# Fitting an antibody to the charged helices of a phage holin

A helical surface that mixes charged and nonpolar side chains poses a double problem: a binder must cover the greasy patches without stranding the charges between them. Here that surface belonged to an LLH-family phage holin from Enterococcus, possibly a single domain of it, and the binder was an antibody Fv. Every structure, and every gain, loss or tie, was estimated by computation rather than measured.

Target: MSKEIVKNEVVKVVAEMAKREVPNEVKKRTAVATINRFLNENKDLSLSDKEIDDLIEEVVSDGSE

Starting Fv: VH: QVQLVQSGAEVKKPGSSVKVSCKASGYTFSSYAMHWVRQAPGQGLEWMGVILHGDFPLDYNQRFKGRVTITADESTSTAYMELSSLRSEDTAVYYCARQDYDKGGLDYWGQGTLVTVSS VL: DIVMTQTPLSLSVTPGQPASISCRSSRSLYFESFGTFLHWYLQKPGQSPQLLIYKASDRFIGVPDRFSGSGSGTDFTLKISRVEAEDVGVYYCSQSLDTLFTFGQGTKLEIK

Backbone model:
């Protein structure tokens, strides 16, 4: 499933940032860019803009709480 | 006052490497991403890569196929770009540029470093 | 890669007259939570690029109000209401939606 594959990739980047003191705004911005780059490189995968927004909030909120 | 000051011009032979520095001042270095962009003579802007928070290289332009290494030293607020296996087509002005996460764009640029690759 | 296409590639303007530059992206640059990932830069002769407009329409600090940006989705316009001699240079649009930033080809603005 596209969301699961994309989530696994973006979680790696967010986890690396969580090892450092990084503001949530930076994590969210980086997550958006990472997702978009990954989808551009993997055209068999697709997420809607809403699915991307939801995924960002899920990944960053879990990391910040 | 935000300022990015780059190292001076370099003349290099094909096959060698160059390392360009970019010293930042006037802001909290770790709060902003640093990008590297080059411009060959008479040409447009070409993005090379980005490093987050002074120590996390996030991505590189695959056109360079691993010839680019971006690093930083947070203690001196200095970013570095090293380009290896230089070719004549790498002759360009190399810029560092800071990204503001809220604005999204490259809000401050270094003065540029001319790297000339010639035999 | 997100392709950014500018038109025209060069523009010759009488001082005091308006100028308009178009930029088109190969995909939408809009995300509701973050706004529009489209930015405009000016590179004056012999200088580094400088940010003019971010998020399609917001002027960067110190940029005169004769510069304005507009557009949405994939089609964007930079306008200069009254061109001055200091506006000479090359204008670039760029996207930051992707980690791999891309730039338009540039539009050279000259005074005739």
């Amino acid at each position: 499933m596209s969301k699961e594959i994309v989530k696994n990739e973006v979680v790696k980047v967010v986890a690396e940032m969580a090892k450092r003191e990084v503001p949530n705004e930076v994590k969210k911005r980086t997550a958006v860019a990472t997702i978009n780059r990954f989808l551009n490189e993997n055209k068999d995968l697709s997420l809607s803009d809403k699915e991307i927004d939801d995924l960002i909030e899920e990944v960053v909120s879990d990391g910040s709480e | 006052q935000v300022q990015l000051v780059q190292s001076g011009a370099e003349v290099k032979k094909p096959g060698s490497s160059v390392k360009v520095s970019c010293k930042a001042s006037g802001y909290t270095f770790s709060s902003y991403a640093m990008h590297w962009v080059r411009q060959a003579p008479g040409q447009g802007l070409e993005w090379m890569g980005v490093i987050l928070h002074g120590d996390f290289p996030l991505d590189y332009n695959q056109r360079f196929k691993g010839r680019v290494t971006i690093t930083a030293d947070e203690s001196t607020s200095t970013a570095y770009m090293e380009l290896s296996s230089l070719r004549s087509e790498d002759t360009a002005v190399y810029y560092c540029a800071r990204q503001d996460y809220d604005k999204g764009g490259l809000d401050y640029w270094g003065q540029g470093t001319l790297v000339t690759v010639s035999s | 890669d997100i392709v950014m296409t500018q038109t025209p590639l060069s523009l010759s303007v009488t001082p005091g007259q308006p100028a308009s530059i178009s930029c088109r992206s190969s995909r939408s640059l809009y995300f509701e939570s973050f706004g529009t990932f489209l930015h405009w830069y000016l590179q004056k002769p012999g200088q580094s690029p400088q940010l003019l407009i971010y998020k399609a329409s917001d002027r960067f600090i110190g940029v005169p109000d004769r510069f304005s940006g507009s557009g949405s989705g994939t089609d964007f316009t930079l306008k200069i209401s009254r061109v001055e001699a200091e506006d000479v240079g090359v204008y670039y649009c760029s996207q930051s939606l992707d980690t791999l930033f891309t730039f338009g080809q540039g539009t050279k603005l000259e005074i005739k």

Numbering is sequential along each chain. Antibody residues are marked VH or VL, and unmarked residues belong to the holin. Each mutant was built from, and compared with, the best design so far, called the reference.

## VH Phe56→Val, VL Tyr30→Arg and VL Phe37→Tyr

With these CDR-H2 and CDR-L1 mutations, the Fv was far less likely to bind, by the model. VH Phe56 had covered Val13, Glu16 and Met17, VL Phe37 had rested on Arg29, and VL Tyr30 had grazed Asp49. Valine may have been too short for that first patch, but no reliable complex emerged to show it.

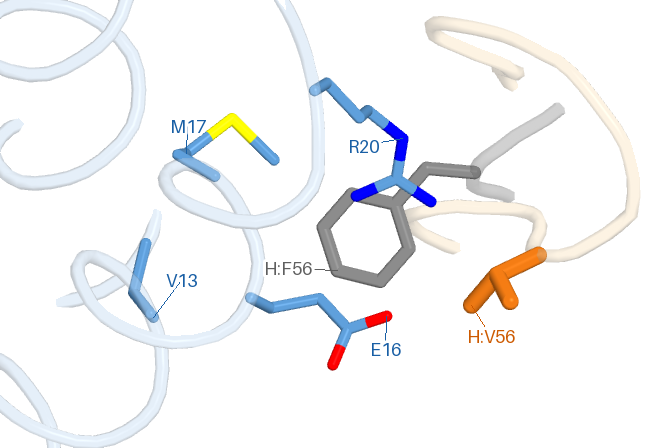
VH Phe56→Val near Val13, Glu16, Met17 and Arg20, with the old side chain gray, the new one orange and the target blue. Dashes in these pictures mark polar contacts in a single prediction; the description keeps to bonds found in a majority of the models.

## VH Tyr101→Arg and VL Phe37→Asp

Exchanging these CDR-H3 and CDR-L1 rings for charges gave a mutant that ranked lower. Both rings had lain against Arg29, and VH Tyr101 also against Val26. Arginine beside Arg29 could be repulsive, although the binding geometry was too uncertain to confirm this.

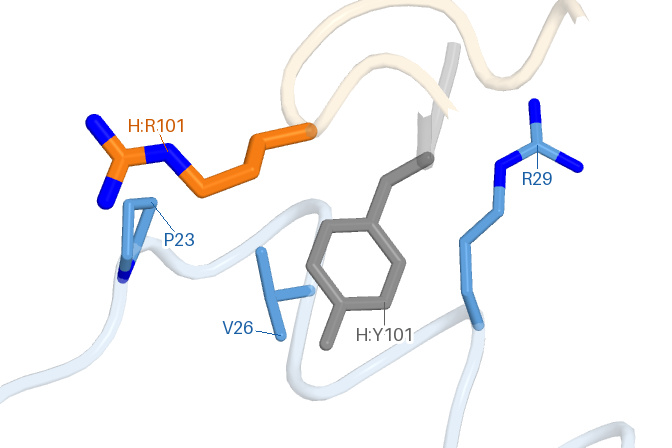
VH Tyr101→Arg with Pro23, Val26 and Arg29.

## VH Ser30→Pro and VH Gly104→Asp

This CDR-H1 and CDR-H3 pair came out ahead in the prediction and became the reference. VH Gly104 had hardly reached Arg29, whereas aspartate formed a salt bridge with it. Neither residue at VH 30 made lasting contact, so charge pairing was the likelier explanation, though proline might have stiffened its loop.

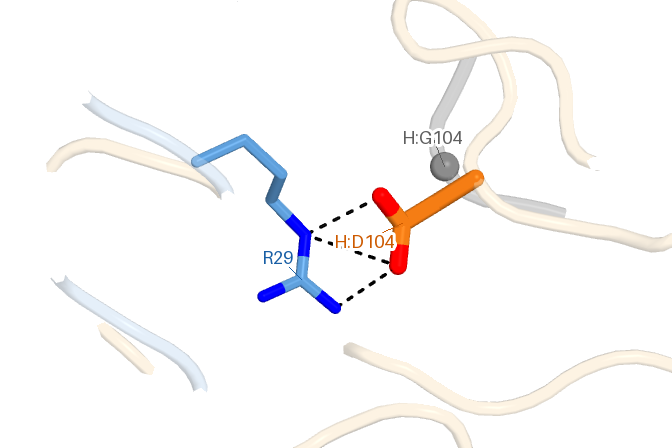
VH Gly104→Asp with Arg29.

## VH Asp104→Tyr and VL Leu97→Tyr

Predicted affinity was lower with tyrosine at these CDR-H3 and CDR-L3 positions. VL Tyr97 kept leucine's contact with Asn36 and added a backbone hydrogen bond to it. VH Tyr104 leaned on Arg29 but could not supply the salt bridge, which probably mattered more.

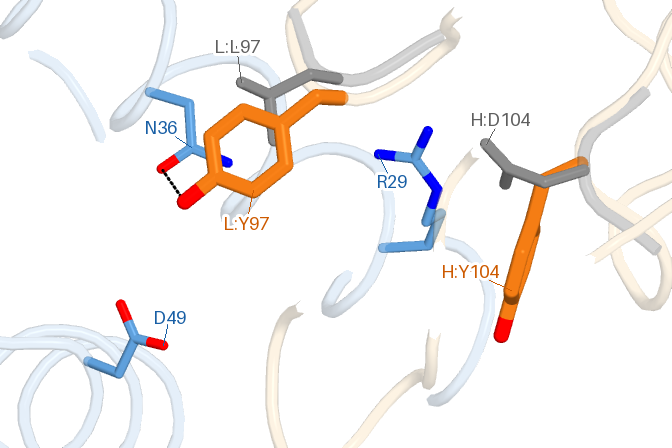
VL Leu97→Tyr and VH Asp104→Tyr with Arg29, Asn36 and Asp49.

## VH Gly54→Glu and VL Arg27→Ser

These CDR-H2 and CDR-L1 mutations ranked lower. VH Glu54 only brushed Arg20, and VL Ser27 lost arginine's faint contact with Asn36. Elsewhere, VH His53 gained a hydrogen bond to the Glu16 backbone and VH Glu74 a salt bridge to Arg20, so the contacts did not explain the decline.

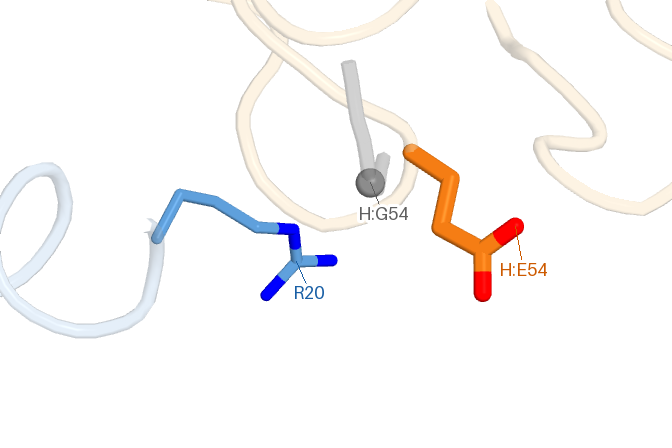
VH Gly54→Glu near Arg20, with the old binder overlaid on the new pose.

## VL Phe37→Leu and VL Leu97→Tyr

Together, these CDR-L1 and CDR-L3 mutations made the Fv more likely to bind, by the model, and both were carried forward. VL Tyr97 again added a backbone hydrogen bond to Asn36, while VL Leu37 largely withdrew from Arg29. The VH Asp55 bridge to Arg20 and the VH Phe56 contact with Val13 disappeared. The gain suggested that VH Tyr104 had been the liability in the earlier tyrosine pair.

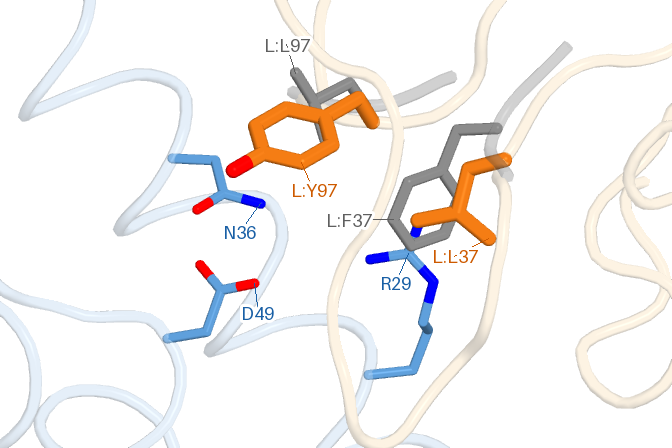
VL Leu97→Tyr and VL Phe37→Leu with Arg29, Asn36 and Asp49.

## VL Tyr30→Gln and VL Asp98→Trp

This CDR-L1 and CDR-L3 mutant fell far behind in the prediction. VL Asp98 had touched Asn36 and formed a salt bridge with Arg37. The Fv now docked differently, with tryptophan against Val32, Ile35 and Ile52 and a backbone hydrogen bond to Arg29, while VL Gln30 lost the light touch on Asp49. New hydrophobic contacts apparently could not repay the disruption.

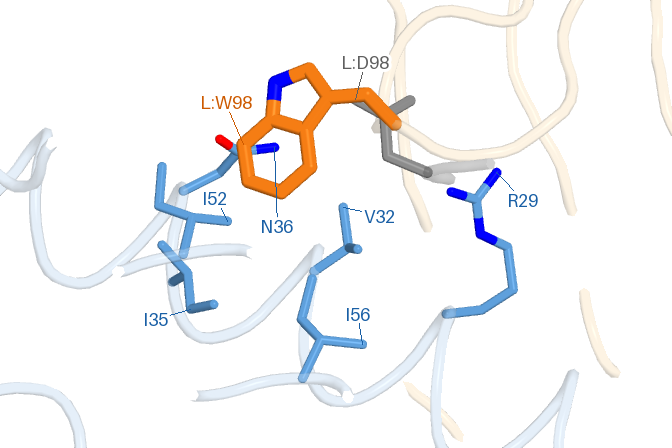
VL Asp98→Trp with Arg29, Val32, Ile35, Asn36, Ile52 and Ile56, the old binder overlaid on the new pose.

## VH Leu52→Tyr and VL Phe31→Leu

Swapping side-chain sizes in CDR-H2 and CDR-L1 lowered predicted affinity. VH Leu52 had fitted against Met17 and Val26, but tyrosine merely skimmed Thr30, where VH Pro57 replaced VH Leu58 as a contact. VL Phe31 had spanned Val32, Asp49, Ile52 and Asp53, whereas leucine only grazed Val32 and Asn36. Either loss of fit could have been responsible.

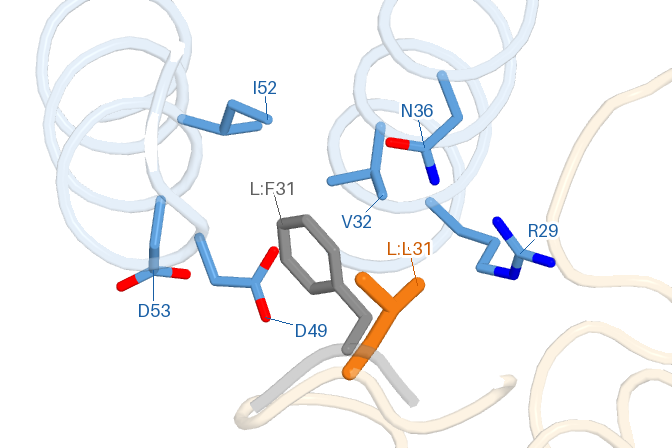
VL Phe31→Leu with Arg29, Val32, Asn36, Asp49, Ile52 and Asp53.

## VH Pro30→Ser and VL Tyr97→Phe

This CDR-H1 and CDR-L3 mutant ranked about level, and the reference stood. VL Phe97 preserved the packing and backbone hydrogen bond at Asn36. VH 30 stayed peripheral, although VH His53 left Val22. Neither the proline nor the tyrosine hydroxyl appeared essential.

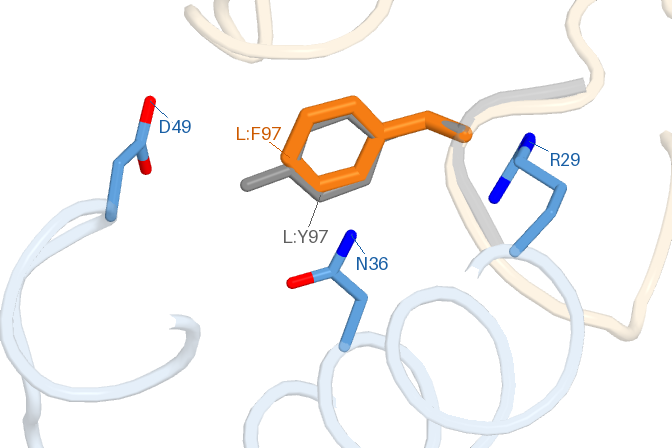
VL Tyr97→Phe with Arg29, Asn36 and Asp49.

## VH Leu58→Gln and VL Tyr30→Thr

With these polar residues in CDR-H2 and CDR-L1, the mutant came out behind in the prediction. VH Gln58 gave up leucine's contact with Thr30, and VH His53 left Val22. VL Thr30 grazed Asp49 as tyrosine had, so lost VH packing was the more plausible cause.

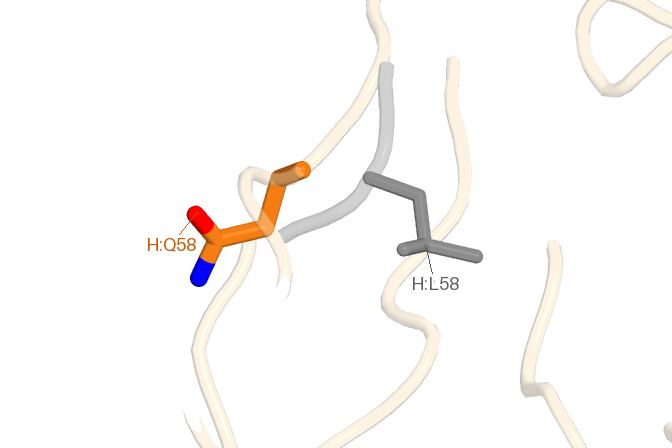
VH Leu58→Gln, with the old binder overlaid on the new pose and no target residue close enough to draw.

## VL Phe31→Ser, VL Phe34→Trp and VL Thr99→Val

Predicted affinity was much lower after these CDR-L1 and CDR-L3 mutations. VL Trp34 kept the contacts with Lys28, Arg29 and Val32. VL Val99 retained Ala33 and Thr34, reached Arg37 and gained a backbone hydrogen bond to Ala33. VL Ser31, however, abandoned the ring's broad patch and scarcely reached Asp49. That loss probably outweighed the new hydrogen bonds, including those from VL Tyr97 to Asp49 and VL Asp98 to Asn40.

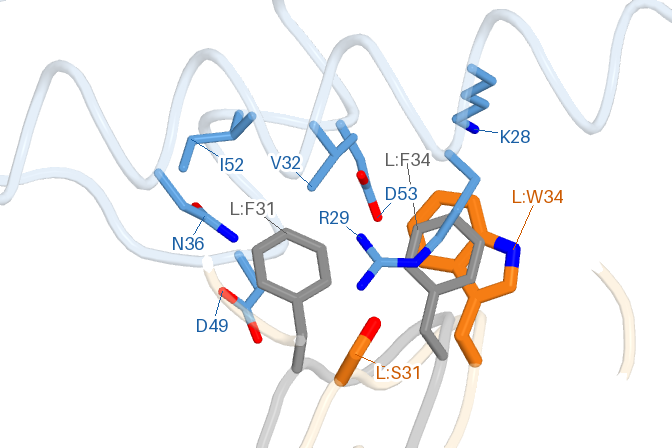
VL Phe34→Trp and VL Phe31→Ser with Lys28, Arg29, Val32, Asn36, Asp49, Ile52 and Asp53.

## VL Phe34→Asn, VL Leu100→Ala and VL Phe101→His

This CDR-L1 and CDR-L3 combination ranked higher and became the reference. VL Asn34 gave up Lys28 and Val32 but hydrogen-bonded to Arg29, whose guanidinium suits an amide oxygen. VL Ala100 drew back from Arg37, perhaps making room for the salt bridge that VH Asp59 gained there. VL 101 had no lasting contact before or after, and the individual contributions remained unresolved.

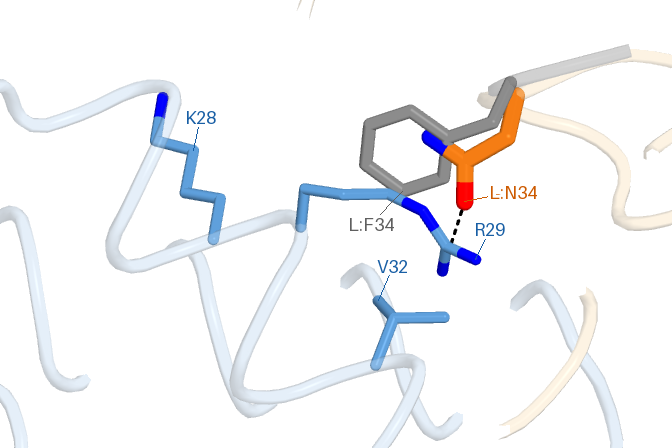
VL Phe34→Asn with Lys28, Arg29 and Val32.

## VH Asp104→Tyr and VL Ser33→Gly

By the model, this CDR-H3 and CDR-L1 mutant was much less likely to bind, and it yielded no dependable structure. The mutations removed both the carboxylate paired with Arg29 and the serine hydrogen-bonded to Asp53. Glycine may also have loosened its loop.

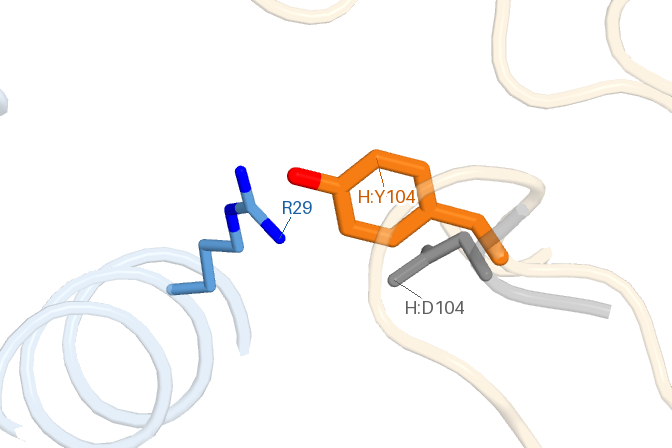
VH Asp104→Tyr with Arg29.

## VL Tyr30→Leu, VL Glu32→Leu and VL Asn34→Ser

These CDR-L1 mutations ranked lower. VL 30 remained marginal, and VL Leu32 still touched Asp49 but lacked the earlier backbone hydrogen bond. VL Ser34 seemed too short to hold asparagine's bond to Arg29, and VH His53 left Arg20. The lost polar contacts plausibly explained the decline.

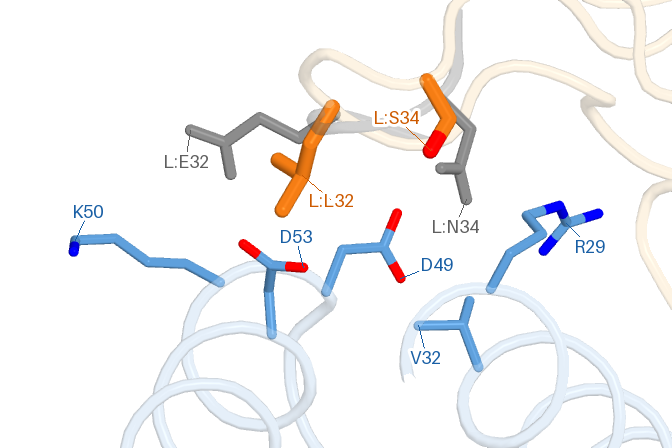
VL Glu32→Leu and VL Asn34→Ser with Arg29, Val32, Asp49, Lys50 and Asp53.

## VL Ser33→Lys and VL Tyr97→Leu

This CDR-L1 and CDR-L3 pair came out behind in the prediction. VL Lys33 replaced serine's hydrogen bond to Asp53 with a salt bridge, but VL Phe31 lost contact with that residue. VL Leu97 stayed against Asn36 without the backbone hydrogen bond. The new charge pair apparently did not compensate.

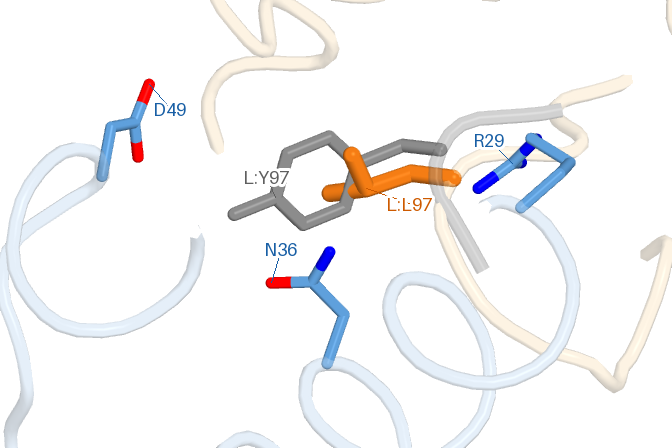
VL Tyr97→Leu with Arg29, Asn36 and Asp49.

## The accumulated mutations and what the site favored

The best design carried VH Ser30→Pro and Gly104→Asp, together with VL Phe34→Asn, Phe37→Leu, Leu97→Tyr, Leu100→Ala and Phe101→His. It ranked far higher than the starting Fv, and its interface was predicted with confidence.

Final Fv: VH: QVQLVQSGAEVKKPGSSVKVSCKASGYTFPSYAMHWVRQAPGQGLEWMGVILHGDFPLDYNQRFKGRVTITADESTSTAYMELSSLRSEDTAVYYCARQDYDKDGLDYWGQGTLVTVSS VL: DIVMTQTPLSLSVTPGQPASISCRSSRSLYFESNGTLLHWYLQKPGQSPQLLIYKASDRFIGVPDRFSGSGSGTDFTLKISRVEAEDVGVYYCSQSYDTAHTFGQGTKLEIK

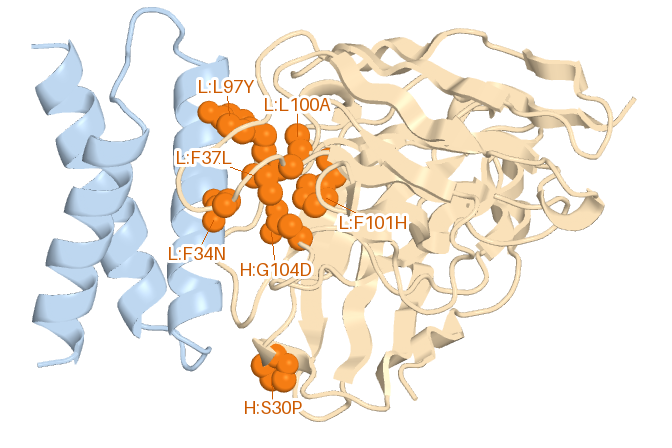
The final complex, with the target pale blue, the binder pale orange and side chains differing from the start as orange spheres.

The predictions favored oxygen-bearing partners for the holin's arginines. Arg29 took a carboxylate from VH Asp104 and an amide from VL Asn34, with VH Tyr101 lying alongside. Arg20 paired with VH Asp55, and Arg37 with VH Asp59 and VL Asp1, while VL Asp98 lay against Arg37 and hydrogen-bonded to Asn40.

Between the charges, they favored well-fitted nonpolar groups: a phenyl ring at VL 31 over Val32 and Ile52, another at VH 56 over Met17, leucine at VH 52 against Val26, and an aromatic residue at VL 97 beside Asn36. A small hydrogen-bonding serine at VL 33 suited Asp53.

Because mutations came in groups, these preferences remained inferences. The predictions argued against shrinking the rings at VL 31 and VH 56, putting a positive charge at VH 101, or replacing the aspartates at VH 104 and VL 98 with bulky aromatics.